Researcher: The target is a helix-turn-helix domain-containing protein from unclassified Muribaculaceae. Its site is a largely helical surface mixing hydrophobic side chains with lysines.

Target sequence: MNVLQNEEDVPQNESFDIKKEIVKLINEDLQITREHIAKELNISSKTVGRYLSKLGISWEGHPKTGHWKLP

Starting nanobody: EVQLVESGGGLVQTGGSLRLSCTASGSILSILIMGWYRQVPGTQYELVAGIDLGGDTIYEDSVKGRFTISRDNAKNTLYLQMNSLKPEDTGMYYCAGLRIRSLEDSWGQGTQVTVSS

The predicted pose of the binder on its target:
């Protein structure tokens, strides 16, 4: 008998889906801004920044001419 | 393309434990999401547990508190610790991963887990 069983989300997870979309947008445009990602996904720029940091996605080079680096 | 190889399946009695391993042919740091899926006879594949590159995890409700997903980046290996096993956990267990740069899935060939009553 499972004492602590909670409702399971169907095999989809919004946090995973959001991270897939962030990565998809970056793959399409390595110079996309956090603000554009935030607008596309209807989340805050702060949240985008947090996800990028956790995923090890960093900016390489000059702020105006650099690009995102995927791990 | 990354290759995934599972091991650790077998036959165990109810209440027992198994640890599944999934070794990748390359760095798992390039895999955005890895997970364990299972298929029992006559059913669809279901996600058992997943872990992303940032360390966030998800679990199917029926395994919460009993199964733990983890990874060892140095060994490029994903684990599933399965405790308090039940007959309904019986099935073929697959490791799968989504590469961050291609967003393409890779799947292992599976390892059988059989839990006897």
């Amino acid at each position: 008998m499972n004492v602590l069983q909670n409702e399971e989300d169907v095999p989809q997870n919004e946090s995973f889906d959001i991270k897939k979309e962030i990565v998809k947008l970056i793959n399409e445009d390595l110079q996309i801004t956090r603000e554009h990602i935030a607008k596309e996904l209807n989340i805050s720029s702060k949240t985008v920044g947090r996800y990028l940091s956790k995923l090890g996605i960093s900016w390489e080079g000059h702020p105006k001419t650099g690009h995102w680096k995927l791990p | 393309e990354v290759q995934l190889v599972e091991s650790g399946g077998g036959l165990v009695q109810t209440g027992g434990s198994l640890r599944l391993s999934c070794t990748a042919s390359g760095s798992i740091l390039s895999i955005l999401i890895m997970g364990w899926y299972r298929q029992v006879p006559g059913t669809q594949y279901e996600l058992v547990a997943g872990i992303d590159l940032g360390g966030d995890t998800i679990y199917e409700d029926s395994v919460k508190g009993r199964f733990t997903i983890s990874r060892d980046n140095a060994k490029n290996t994903l684990y599933l610790q399965m405790n308090s096993l039940k007959p309904e956990d019986t099935g073929m267990y697959y490791c799968a991963g989504l590469r961050i740069r291609s967003l393409e899935d890779s799947w292992g060939q599976g390892t059988q887990v059989t839990v006897s009553s």

Modeller: All structures and binding effects here are inferred by computation, not observed. Numbering runs sequentially along each chain, without an antibody scheme. Each trial alters the parent sequence, the best binder so far.

Researcher: The first trial makes D52A and G54E in CDR2, and R101I in CDR3. D52 meets target F16 and forms a salt bridge with K19, G54 grazes target K54 and L55, and R101 hydrogen-bonds to target L70's backbone. If built, would this variant beat the parent sequence?

Modeller: Probably not; it is predicted to fall far short, with no reliable pose. Losing two polar anchors may contribute, but no replacement is isolated.

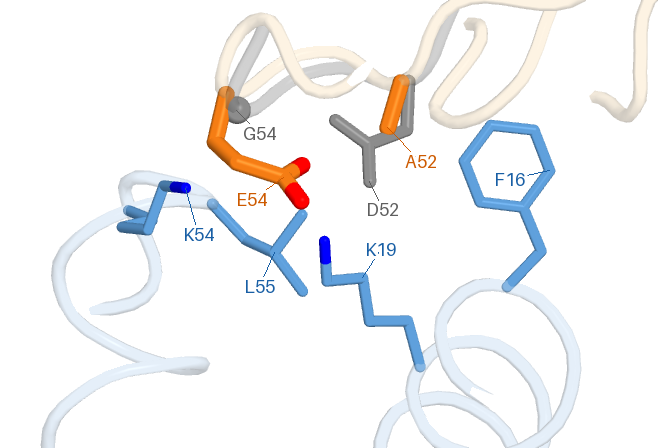
G54E and D52A near target F16, K19, K54 and L55, with old side chains gray, new ones orange and target residues blue. The close-ups each come from a single predicted structure, whose polar contacts are dashed; the text counts only contacts that most of the models share.

Researcher: I51 only brushes target F16, as G54 does target K54 and L55. What is your verdict on I51V with G54Y: help, hindrance or neither?

Modeller: A large predicted hindrance, leaving the binder's placement uncertain. The loop may need glycine's compactness or flexibility, though I51V could also matter.

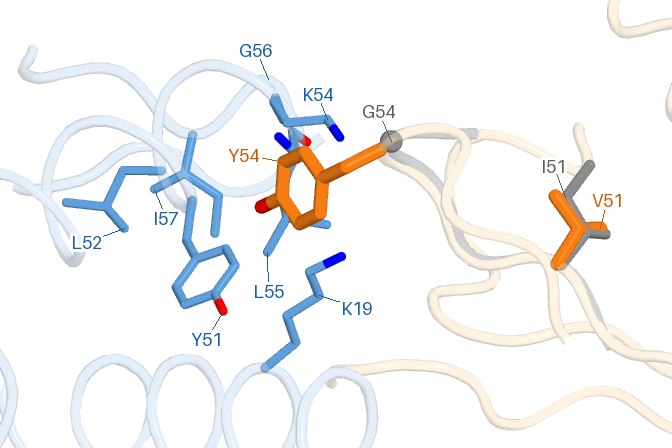
G54Y and I51V near target K19, K54 and L55.

Researcher: L53 rests on target L55 and P71, L98 on target K20, and L103 on target V23 and K24. Do L53F, L98I and L103F compromise binding?

Modeller: Yes, severely in the prediction, and no convincing pose emerges. All three stay hydrophobic, so shape probably matters.

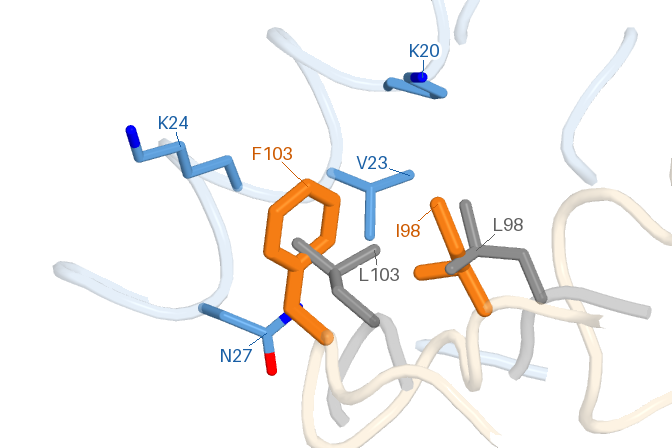
L103F and L98I beside target K20, V23, K24 and N27.

Researcher: I58 lies against target N13 and F16, while D105 has no lasting contact. Do I58Q and D105Y make a better or a worse binder?

Modeller: A better one, as modelled, and both carry forward. Q58 keeps those contacts and hydrogen-bonds to target N13 and S15. Y105 reaches target V10, and binder Y45 gains target L4. Either the polar bonds or the wider footprint could explain it.

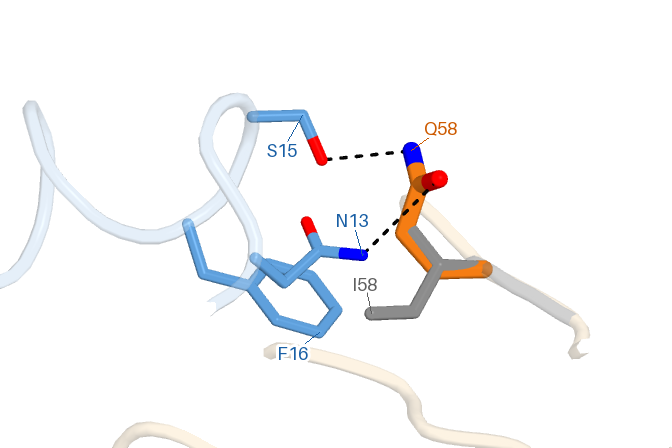
I58Q beside target N13, S15 and F16.

Researcher: I31 and T57 make no stable target contact, and L98 leans on target K20. What do I31F, T57I and L98Y do to affinity?

Modeller: They raise predicted affinity and join the parent sequence. F31 and I57 remain unengaged, while Y98 stays on target K20. Binder L32 adds target K19, and binder L103 trades target V23 for N27. A ring may suit lysine's long hydrocarbon stem, but the credit cannot be divided.

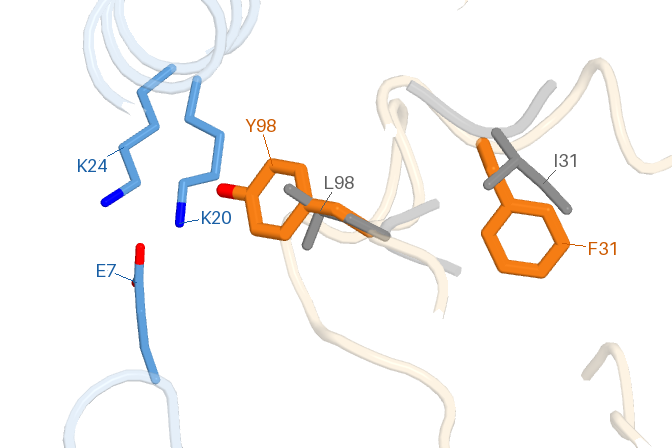
L98Y and I31F with target E7, K20 and K24.

Researcher: L32 nestles among target K19, K20, V23 and L55. Y98 covers target K20, while Y105 touches target V10 and now hydrogen-bonds to K20. Identify the impact of L32V, Y98G and Y105G.

Modeller: Computed binding strength decreases sharply, without a dependable pose. Shrinking all three side chains probably removes too much packing around target K20.

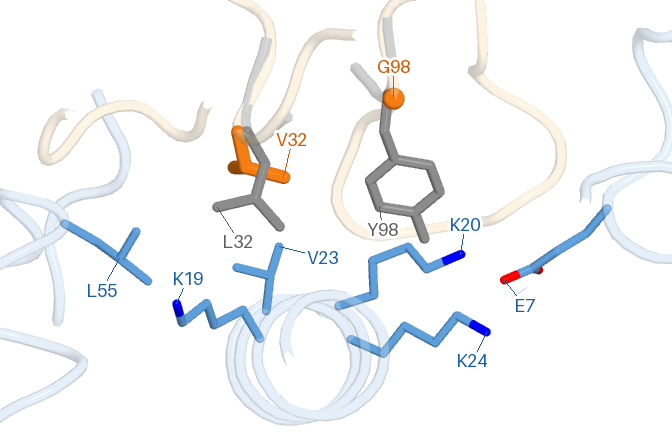
L32V and Y98G near target K19, K20, V23 and L55.

Researcher: L103 sits against target K24 and N27. Would an L103W variant outbind the parent sequence?

Modeller: Probably not; its predicted binding is far weaker. W103 keeps only target N27, and gains by binder D56 and Q58 do not compensate. Tryptophan may be too bulky to settle against target K24.

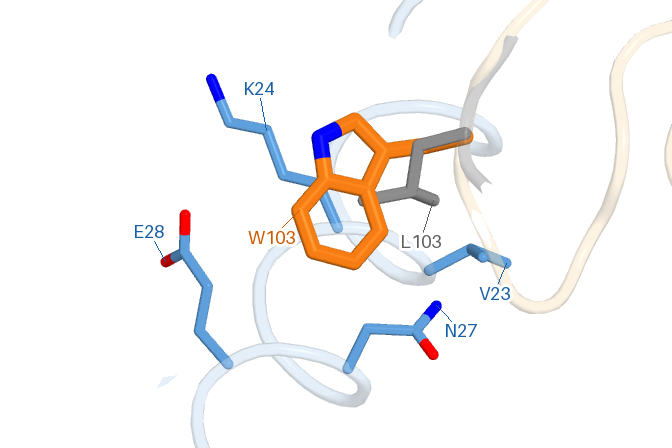
L103W beside target V23, K24, N27 and E28.

Researcher: G54 skims target K54 and L55, R101 bonds to target L70's backbone, and L103 meets target K24 and N27. Are G54Y, R101H and L103T a help, a hindrance or neither?

Modeller: A major hindrance, the model says. Y54 packs against target K54, L55 and G56 and bonds to L55's backbone. H101 touches target L70 and bonds to P71's backbone. However, T103 retains only target N27, and binder I100 loses target V23 and P71. The lost hydrophobic packing may outweigh the additions.

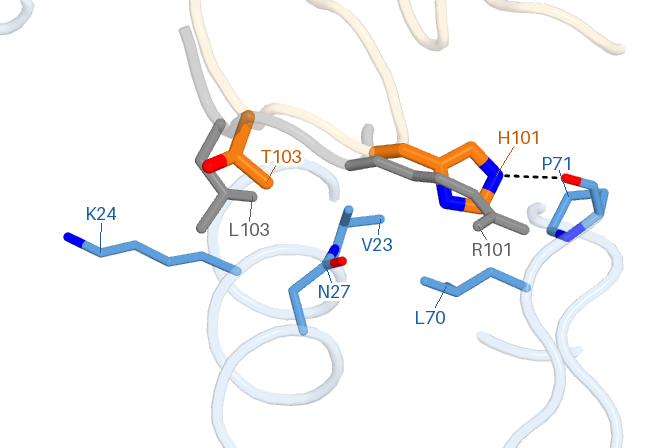
L103T and R101H near target K24, N27, L70 and P71.

Researcher: L32 contacts target K19, K20, V23 and L55, sharing K20 with binder Y98. Do L32R and Y98L compromise binding?

Modeller: Yes, predicted binding suffers greatly, with no trustworthy pose. Earlier designs accommodate L98, so suspicion falls mainly on arginine, a positive charge beside two target lysines.

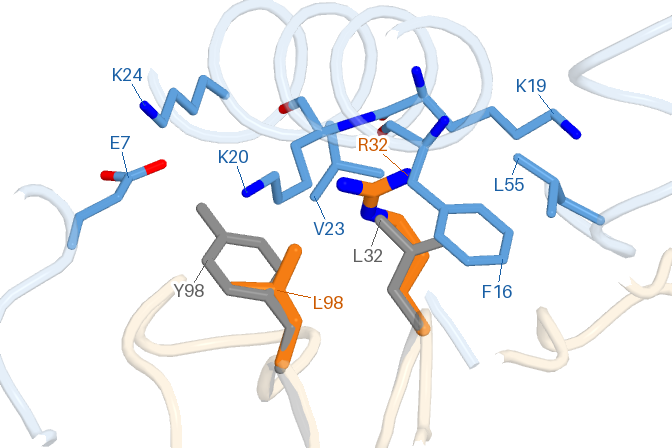
L32R and Y98L near target K19, K20, V23 and L55.

Researcher: G54 hardly reaches target K54 and L55. Does G54H alone make a better or a worse binder?

Modeller: A much worse one in the model, with no settled placement. Those faint contacts don't explain it; glycine may permit a backbone shape that larger residues resist.

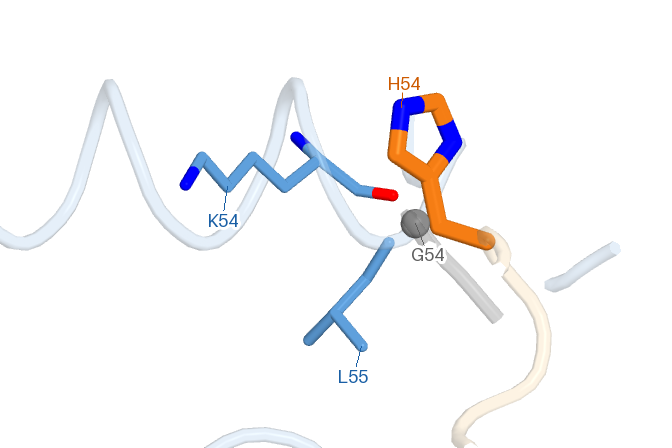
G54H beside target K54 and L55.

Researcher: D52 pairs with target K19, and L103 rests on target K24 and N27. What do D52Q and L103F do to affinity?

Modeller: They lower expected affinity steeply, and the pose is unresolved. Neutral glutamine cannot keep the salt bridge, and phenylalanine may fit poorly, as tryptophan seems to.

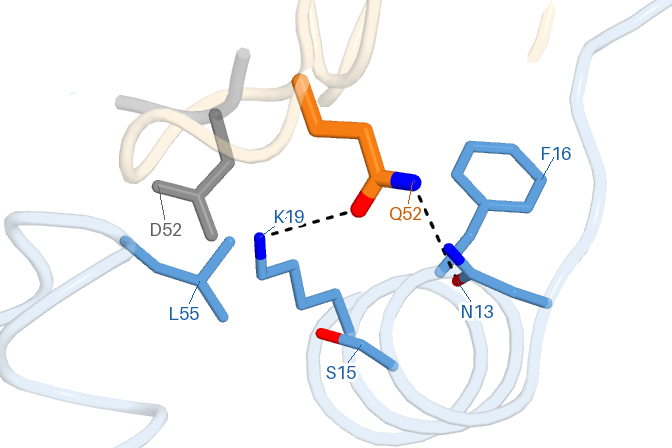
D52Q near target F16, K19 and L55.

Researcher: R99, in CDR3, has no persistent target contact. Identify the impact of R99L.

Modeller: Predicted binding strength increases, and R99L enters the parent sequence. L99 also lacks a steady partner, so contacts don't explain the gain. Less positive charge near a lysine-rich site, or a better loop shape, might.

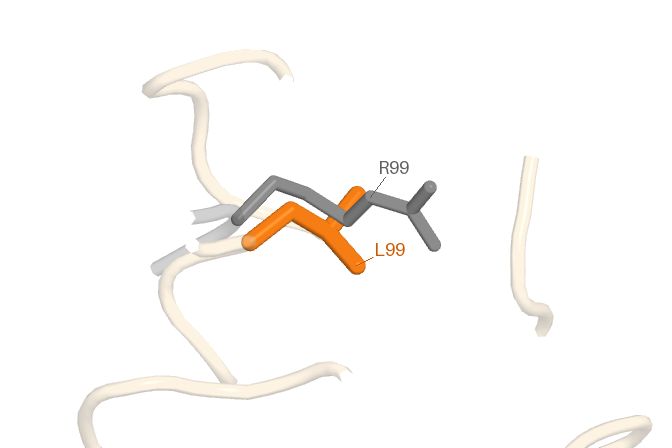
R99L, with no target residue near enough to draw.

Researcher: Y105 now lies against target E7 and V10 and hydrogen-bonds to K20. If built, would Y105R beat the parent sequence?

Modeller: Probably not; it is expected to trail badly. R105 holds no steady contact. Binder Y45 loses target V3 and P11, and binder L47 loses target F16, although binder L103 regains target V23. Tyrosine may help seat the neighbouring framework.

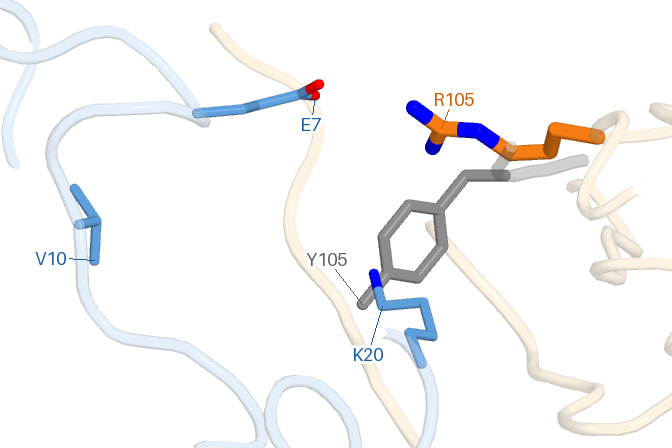
Y105R with target E7, V10 and K20.

Researcher: I33 presses on target F16 and K20, and Y105 engages target E7, V10 and K20. Your verdict on I33L with Y105K?

Modeller: A large computed hindrance. L33 keeps both partners, but K105 merely grazes target E7. Despite gains elsewhere, binder Y37 and Y45 lose target P11, and binder L47 loses target N13. The resemblance to Y105R suggests, without proving, that losing tyrosine is responsible.

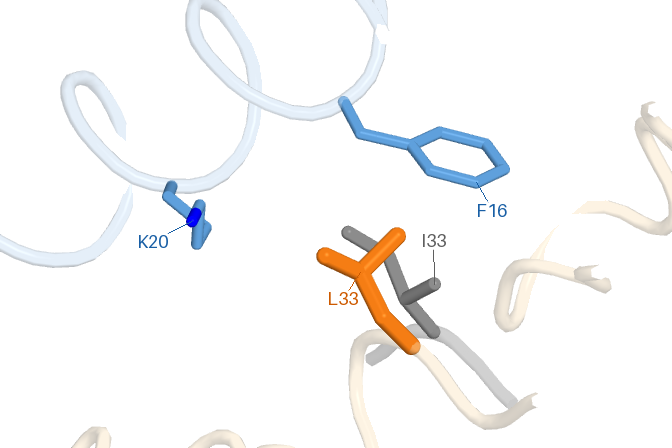
I33L beside target F16 and K20.

Researcher: L32 touches target K19, K20, V23 and L55, and L53 touches target L55 and P71. Do L32D and L53E compromise binding?

Modeller: Yes, heavily by prediction, and no credible pose remains. Despite the nearby lysines, burying acids against hydrophobic side chains is probably costly.

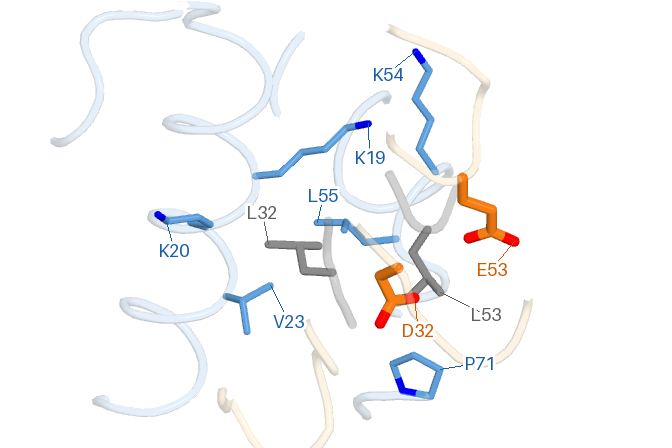
L32D and L53E near target K19, K20, V23, L55 and P71.

Researcher: I33 meets target F16 and K20, L53 target L55 and P71, and Y105 target E7, V10 and K20. Do I33K, L53N and Y105K give a better or a worse binder?

Modeller: A far worse one, as predicted, with no clear docking position. These replacements likely sacrifice hydrophobic packing while bringing positive charges toward target K20.

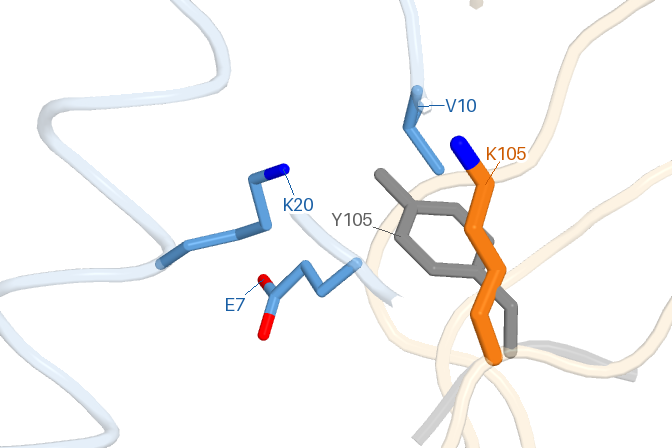
Y105K with target E7, V10 and K20.

Researcher: Which design is best overall?

Modeller: The one carrying I31F, T57I, I58Q, L98Y, R99L and D105Y. It is predicted to bind far better than the start, with a confidently modelled interface.

Its sequence: EVQLVESGGGLVQTGGSLRLSCTASGSILSFLIMGWYRQVPGTQYELVAGIDLGGDIQYEDSVKGRFTISRDNAKNTLYLQMNSLKPEDTGMYYCAGYLIRSLEYSWGQGTQVTVSS

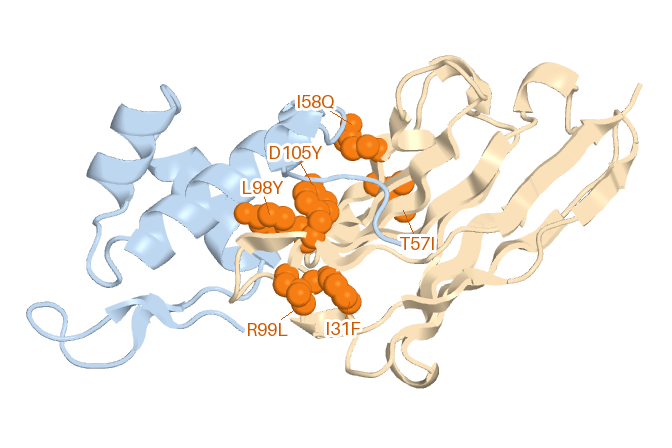
The whole final complex, with the target pale blue, the binder pale orange and side chains differing from the start as orange spheres.

Researcher: What does this target want from a binder?

Modeller: The predictions favor an aliphatic centre: binder L32, I33, L53 and I100 covering target F16, K20, V23, L55, L70 and P71, with binder L103 against target K24 and N27. Around it, they favor acidic D52 and D56 pairing with target K19, D56 also with target K54, polar Q58 beside target S15, and R101 bonding to the backbone of target L70 and P71.

They also favor binder tyrosines at 98 and 105 around target K20. Y105 extends to target E7 and V10, while framework Y37, Y45, L47 and W107 cover the target's N-terminal stretch. Leucine is preferred to arginine at binder position 99, despite making no steady contact.

In the binder, they argue against enlarging G54, putting aromatics at 103 or replacing Y105. Less certainly, since those replacements come in groups, they disfavor removing D52's charge or placing charges at 32, 33 and 53.